A methionine in a loop of the target, Defective in cullin neddylation protein from Eurotiomycetidae, lies at the heart of this site, with nonpolar neighbours close by and acidic residues farther out. The starting design, a 68-residue minibinder, meets this surface mainly through its third helix.

Target sequence: MKFLGDIQVQLDEVACLGIAELLKSPSMGEFTREGFVNGWRSAGCDNLQKMIAHAADIRARIPAEPDLFRRVYRYTFPLCRMQGQRNLQFDIAAEQWRLFFTPEHGGIQWNTPTTPWLDWWIDYLEERGKRPVNKDLWEQVEVFLRKTLEDENFGWWSADAAWPGTLDEFVSWVQAKRGKSSEEMEVE

Starting binder sequence: SRELRELRREVQELLAEFQRYVAANPDPEGAEDNQYVRDFIQDVLAKDSPESVLRQAILILQKIIQRQ

Folding the sequences together gives this model.
């Protein structure tokens, strides 16, 4: 953990998770000697200054490169899962979503001027009872996010598609919430 | 804020749990690693760490304690 300070990486930024993925960390706050050595060797880093520079490169690339983002994002599920649990605890999943889906923590912006997607997703899951998040749902949230950013009005969505049921219900929840707002505007 | 105080309290409680385990289970080979964990968490508590940092620190401590 002191090592993260030495390479100028904050605990609450996505780059921290990117370093964990590079070094094949088995669990939050843990690195193996082999993973640490092999990871930095594969990055061409043989000193602290190069490691600082590489960490800064990862920080800039994660929000800009979808394949890198997806790799780090998908690695985070097993990284943060509690021992003996198949699923990710809701509060843990929510905190990681707040890192990955906001620019302030090195992620990508999901909230838009039209729709506060991240806020509404968390609100919906809290209303649903804060259930554990399985791997399929974790992975499909990023896919869903990218679709919503392409078209916030669900032109790409179909009830016949193989979305996790939680996301199908979220689509209905968003449409109902928008219907109320639309009706209020039409009163004028 | 109330949430910030509660998170800081949880970090302190988990750190105390970790330190009690270390004291009850001496491991000279792991002593340096245990000292790094303690120093890191104490630094997080000494700073005006935001809620996001405190939540990550909680996760780390929970994972470390679970491995015990």
């Amino acid at each position: 953990m002191k090592f993260l300070g030495d390479i100028q990486v904050q605990l609450d930024e996505v780059a921290c998770l990117g370093i964990a993925e590079l070094l094949k960390s088995p669990s939050m706050g843990e690195f193996t000697r082999e993973g640490f050595v092999n990871g930095w060797r594969s990055a061409g880093c043989d000193n602290l200054q190069k490691m600082i520079a590489h960490a800064a490169d990862i920080r800039a690339r994660i929000p800009a490169e979808p394949d890198l983002f997806r790799r780090v994002y998908r690695y985070t599920f097993p990284l943060c899962r509690m021992q003996g649990q198949r699923n990710l605890q809701f509060d843990i999943a929510a905190e990681q979503w707040r890192l990955f889906f906001t620019p302030e923590h090195g992620g990508i912006q999901w909230n838009t001027p039209t729709t506060p997607w991240l806020d509404w997703w968390i609100d919906y899951l809290e209303e649903r009872g804060k259930r554990p998040v399985n791997k399929d749902l974790w992975e499909q949230v990023e896919v869903f996010l990218r679709k919503t950013l392409e078209d916030e009005n669900f032109g790409w969505w179909s009830a016949d598609a193989a979305w996790p049921g939680t996301l199908d219900e979220f689509v209905s929840w968003v449409q109902a919430k928008r219907g109320k707002s639309s009706e209020e505007m039409e009163v004028e | 804020s109330r949430e910030l105080r509660e998170l800081r309290r949880e970090v302190q409680e988990l750190l105390a749990e970790f330190q009690r385990y270390v004291a009850a289970n001496p491991d000279p080979e792991g002593a340096e690693d245990n000292q790094y964990v303690r120093d890191f968490i104490q630094d997080v508590l000494a700073k005006d760490s935001p809620e996001s940092v405190l939540r990550q620190a909680i996760l780390i401590l929970q994972k470390i304690i679970q491995r015990q």

All structures and outcomes here are computed, and however plausible, none has been measured. Mutations are always in the binder, and each variant is compared with the parent sequence, meaning the best design up to that point.

## Variant 1: K63E

Q: Where does K63E land relative to the parent sequence?

A: Below it in predicted binding. In helix 3, binder K63 hydrogen bonds to target S27 and the R81 backbone and rests against M82. The glutamate variant cannot be placed reliably. Its shorter, negative side chain may fit poorly because it cannot donate hydrogen bonds as lysine does.

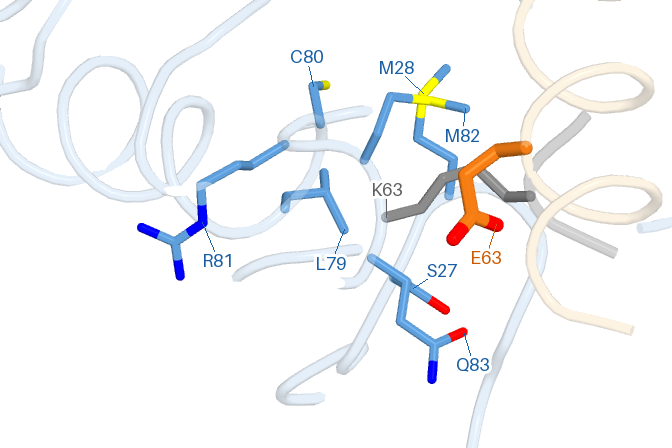
K63E near target S27, R81 and M82, with the old side chain gray, the new one orange and target residues blue. Only one of the repeated predictions is pictured each time, with dashes for its possible hydrogen bonds; a bond that most other predictions lack is treated as absent in the text.

## Variant 2: L59W

Q: Is L59W good or bad news for binding?

A: Bad news, with a large predicted loss. Binder L59, in helix 3, nestles among target M28, C80 and I92. With tryptophan, no dependable complex emerges, which suggests that its rings are too bulky for this nonpolar pocket.

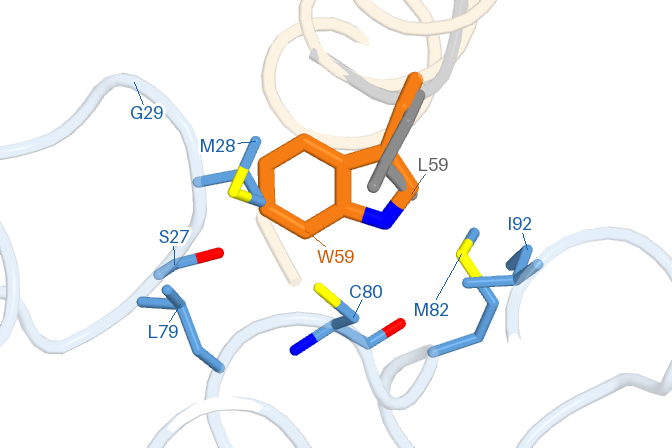
L59W overlaid on the parent's pose, near target M28, C80 and I92.

## Variant 3: F40A, I60V, Q62G

Q: How would F40A, I60V and Q62G change the interaction with the target?

A: They are predicted to leave it about the same, and the parent stays. In binder helix 2, A40 keeps target M1 and trades L11 for K2. In helix 3, V60 keeps target M1 and M28 but loses L11 and G29, while position 62 only grazes M82 either way. Binder Q56 gains contact with target D12, so gains and losses may offset each other.

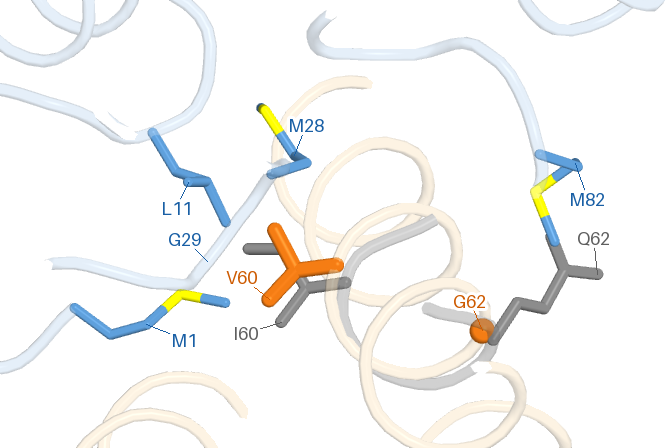
I60V and Q62G near target M1, L11, M28, G29 and M82.

## Variant 4: L59K

Q: Does L59K make the binder more or less sticky toward the target?

A: Far less sticky, by prediction. Leucine's fit against target M28, C80 and I92 gives way to an uncertain placement, probably because burying a charge there is costly. Taken with L59W, this suggests that both size and nonpolar character matter.

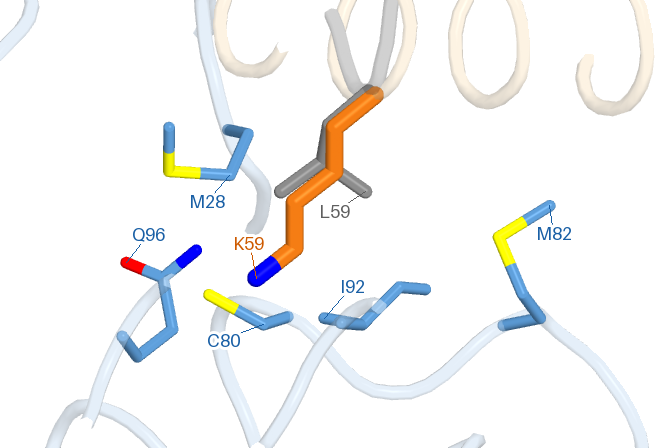
L59K overlaid on the parent's pose, near target M28, C80, I92 and Q96.

## Variant 5: Q56R

Q: True or false: Q56R costs the binder some of its binding.

A: True, a loss is predicted. Binder Q56, in helix 3, lies against target L11 and hydrogen bonds to Q96. The arginine variant has no trustworthy bound structure; its longer, charged side chain may suit this partly nonpolar spot less well.

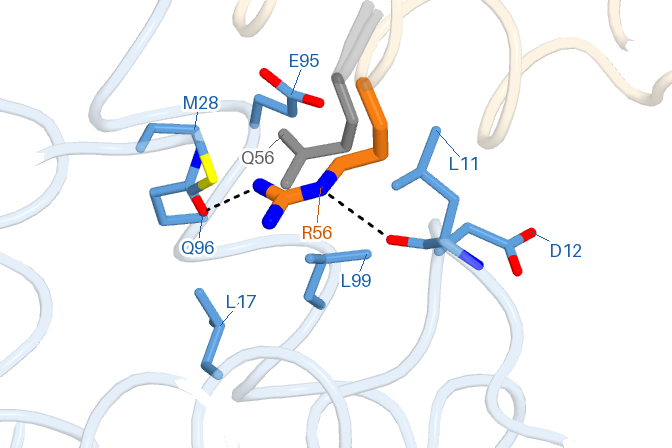
Q56R near target L11, D12 and Q96.

## Variant 6: R67Y

Q: Where does R67Y land relative to the parent sequence?

A: Below it, as modelled. Near the end of helix 3, binder R67 forms a salt bridge with target E30. Tyrosine has no positive charge to offer, a likely reason for the drop, though the variant's own contacts are uncertain.

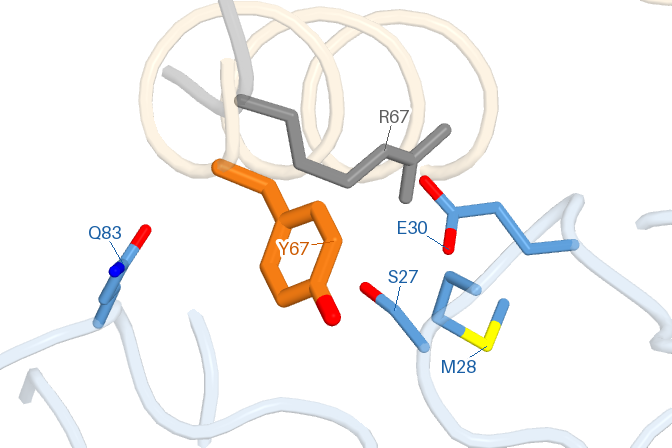
R67Y near target S27, M28 and E30.

## Variant 7: K63I

Q: Is K63I good or bad news for binding?

A: Good news, with a large predicted gain. Isoleucine gives up lysine's hydrogen bonds to target S27 and R81, keeps M82, and adds packing against M28, C80 and I92. Binder R67 now hydrogen bonds to target S27, and binder Q56 reaches target D12. The largely nonpolar pocket seems to prefer an uncharged occupant, which also fits K63E. K63I is carried forward.

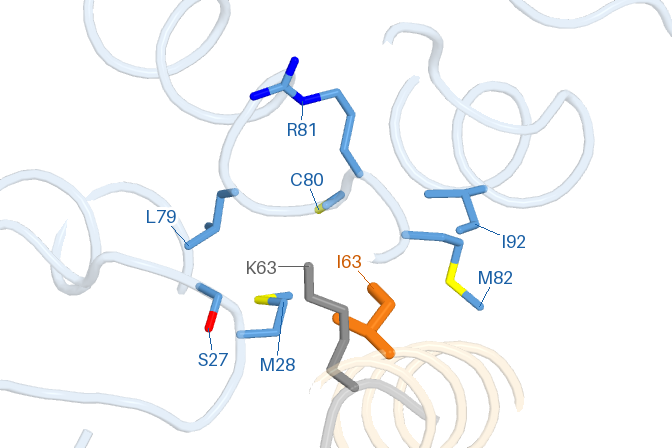
K63I near target M28, C80, M82 and I92.

## Variant 8: F40L

Q: How would F40L change the interaction with the target?

A: It is predicted to strengthen it greatly. In this parent, binder F40 touches target L4 and L11, whereas leucine touches only L11, which alone does not explain the gain. However, binder D33 now meets target E30, despite their like charges, and hydrogen bonds to the F31 backbone. Leucine may let helix 2 settle more closely. F40L joins the parent sequence.

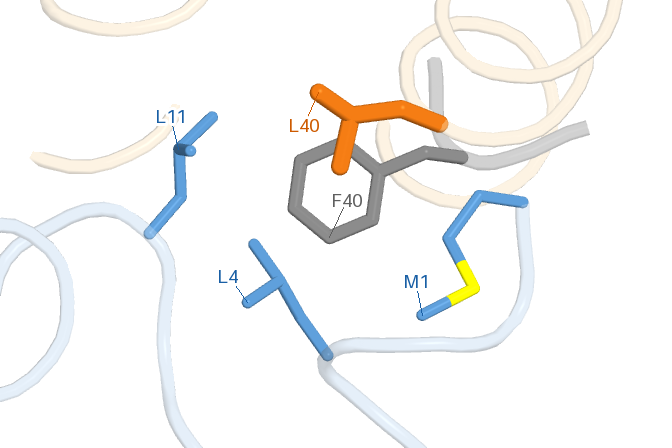
F40L near target M1, L4 and L11.

## Variant 9: Q66L

Q: Does Q66L make the binder more or less sticky?

A: Less sticky, as computed. Binder Q66, in helix 3, leans on target M82 and hydrogen bonds to the Q83 backbone. Leucine keeps the packing, but its side chain cannot make that bond, which plausibly accounts for the loss.

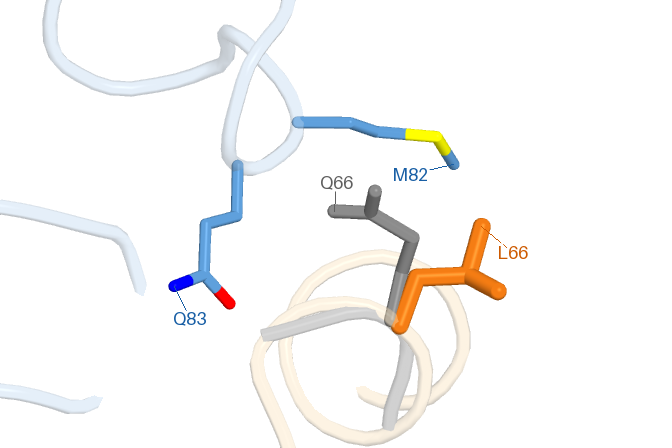
Q66L beside target M82 and Q83.

## Variant 10: D43Y, S52R, Q62F

Q: True or false: D43Y, S52R and Q62F together cost some binding.

A: True, predicted binding falls. In binder helix 3, R52 loses serine's hydrogen bond to target D12. It reaches target L99 and H105 and pairs with E95, but also approaches the positive R98. Binder F62 settles against target M82, position 43 stays marginal, and binder Y36 loses target F3. The new contacts apparently fail to repay the costs, though no single mutation can be blamed.

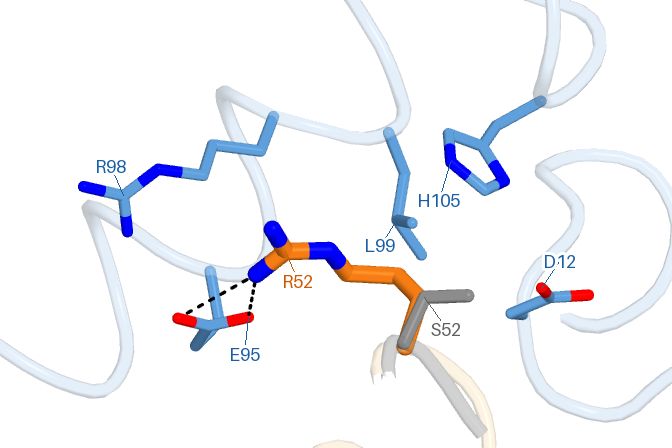
S52R near target D12, E95, R98, L99 and H105.

## Variant 11: D33V, Y36T, Q66K

Q: Where does the variant with D33V, Y36T and Q66K land relative to the parent sequence?

A: Below it in predicted binding. In helix 2, the ring of binder Y36 covers target F3, G29 and F31, while threonine merely brushes M1. Binder V33 and K66 lose the hydrogen bonds to the target backbone at F31 and Q83, respectively, and binder R67 loses its bonds to target S27 and M28. Any of these losses could contribute.

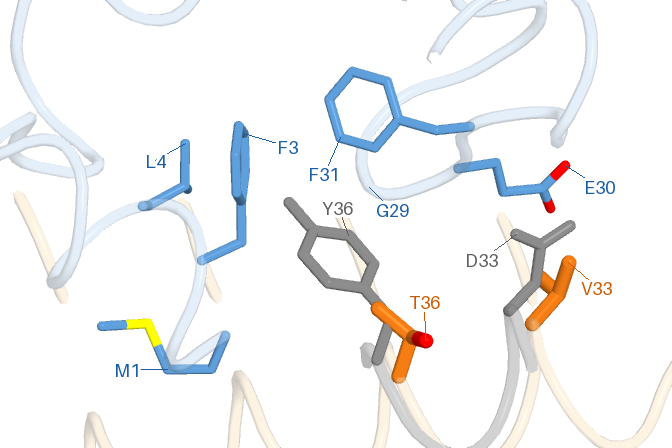
D33V and Y36T near target F3, G29, E30 and F31.

## Variant 12: Q56R

Q: With I63 and L40 now in the binder, is Q56R good or bad news?

A: Bad news again for predicted binding. Arginine keeps target L11, D12 and the hydrogen bond to Q96, but loses L99. Among other shifts, binder R55 leaves target E95, and binder R67 gains a bond to the target R81 backbone but loses its salt bridge with E30. Accommodating arginine may disturb the rest of helix 3.

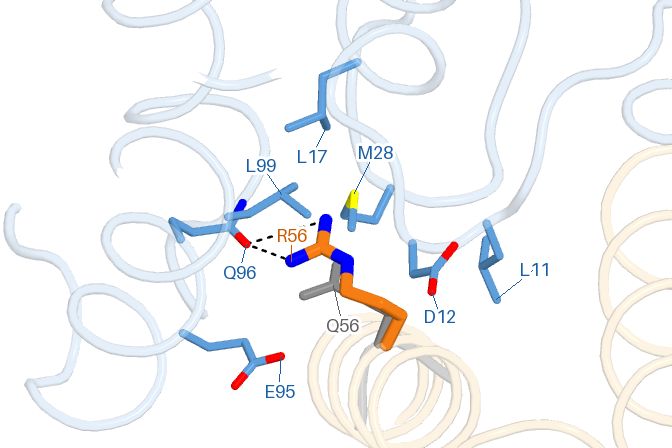
Q56R near target L11, D12, Q96 and L99.

## Variant 13: Y36V, S52Y, Q66S

Q: How would Y36V, S52Y and Q66S change the interaction?

A: They are expected to weaken it greatly. Binder V36 touches target M1 in place of F3, G29 and F31, and binder D33 and V37 lose contacts along target G29 to F31. Binder Y52 reaches target R98 and H105 but forfeits the hydrogen bond to D12. Since binder S66 preserves glutamine's contacts, the other mutations are likelier causes, though neither is tested alone.

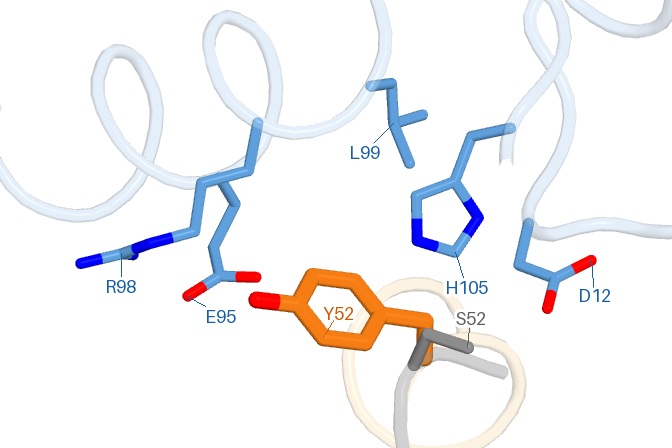
S52Y near target D12, R98 and H105.

## Variant 14: D33M

Q: Does D33M make the binder more or less sticky?

A: About equally sticky, by prediction, so the parent stays. Methionine removes the negative charge beside target E30 and lies against E30 and F31, but gives up the hydrogen bond to the F31 backbone. These effects may roughly cancel.

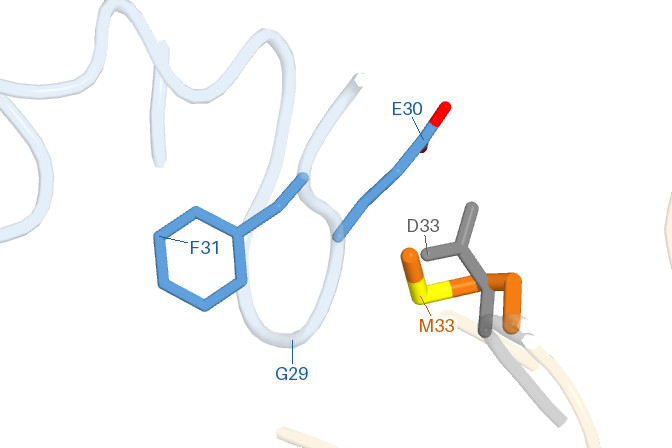
D33M beside target G29, E30 and F31.

## Variant 15: D33Y

Q: True or false: D33Y costs the binder some of its binding.

A: True, modelled binding drops. Tyrosine finds no lasting contact to replace aspartate's with target E30 and F31. Binder Y36 also loses target F3 and G29, and binder V37 loses G29 too. A rigid ring may unsettle helix 2 where flexible methionine is tolerated.

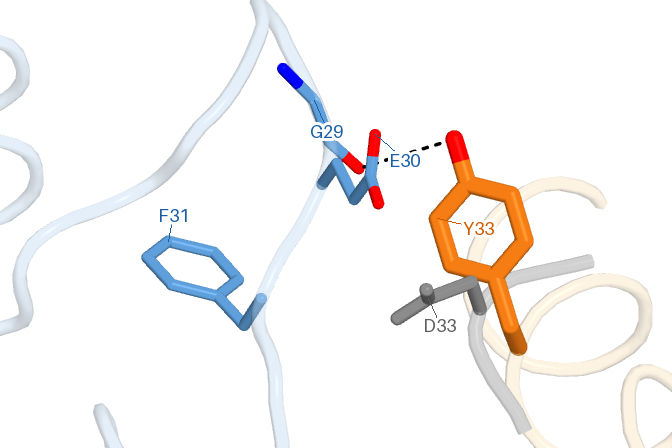
D33Y beside target G29, E30 and F31.

## Variant 16: D33Q, I63Q, I64A

Q: Where does the variant with D33Q, I63Q and I64A land relative to the parent sequence?

A: Above it in predicted binding. Binder Q33 hydrogen bonds to the target backbone at G29 and F31 without placing a like charge beside E30. Binder Q63 exchanges isoleucine's nonpolar packing for contact with target S27 and hydrogen bonds to the backbone of M28, L79 and R81, while binder L59 picks up target M28 and C80. Binder position 64, marginal before, has no stable contact as alanine.

Neutral amides appear well suited to the target's available backbone groups, but the credit cannot be divided among the mutations. All three are carried forward.

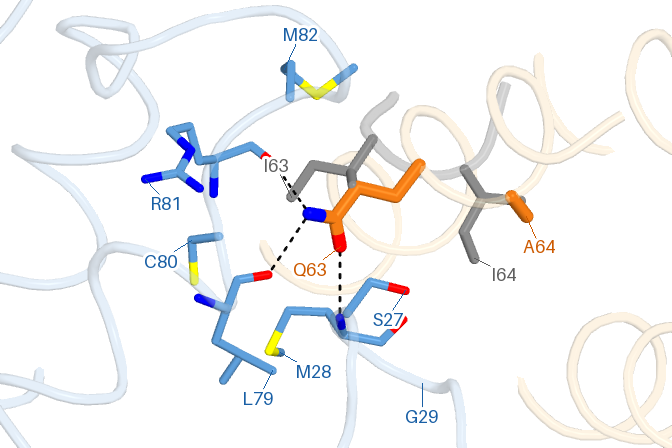
I63Q and I64A near target S27, M28, G29, L79 and R81.

## Variant 17: Q63M

Q: Is Q63M good or bad news for binding?

A: Neither; predicted binding is about the same, and the binder keeps Q63. Methionine retains target S27 and replaces glutamine's backbone hydrogen bonds with packing against M28, C80 and M82. Elsewhere, some contact with target L11 and G29 slips away. Nonpolar packing and neutral hydrogen bonding seem to be comparable ways of filling this pocket.

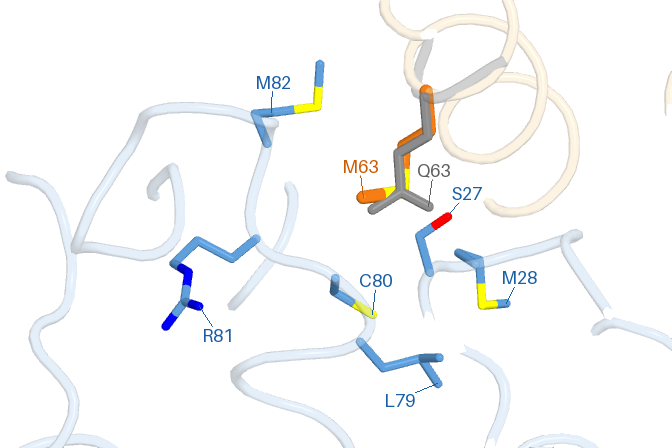
Q63M near target S27, M28, C80 and M82.

## What this target wants

The best design overall is variant 16, which differs from the start by D33Q, F40L, K63Q and I64A and is predicted to bind far better.

Final binder sequence: SRELRELRREVQELLAEFQRYVAANPDPEGAEQNQYVRDLIQDVLAKDSPESVLRQAILILQQAIQRQ

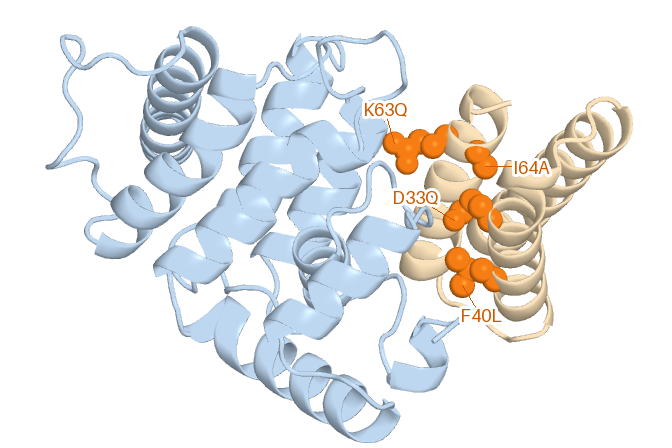
The whole final complex, with the target pale blue, the binder pale orange and the side chains that differ from the start as orange spheres.

At the centre, the predictions favor a medium-sized nonpolar side chain at binder position 59, where leucine meets target M28, C80 and I92. Binder V53 and I60 extend the nonpolar face over target L11. Position 63 does best uncharged, whether it packs like isoleucine and methionine or bonds to the backbone like glutamine.

Around that core, the favored designs keep polar partners on helix 3: binder S52 for target D12, binder Q56 for target Q96, binder Q66 for the target Q83 backbone, and the positive binder R67 for target E30. On helix 2, they have leucine at 40, the Y36 ring against target G29 and F31, and glutamine at 33. The support for binder Q33, Y36 and S52 comes only from combined mutations.

The predictions disfavor tryptophan or lysine at binder position 59, either charge at 63, arginine at 56, tyrosine at 33 or 67, and leucine at 66. A larger side chain or an extra contact does not in itself improve predicted binding, especially when it displaces a hydrogen bond or salt bridge.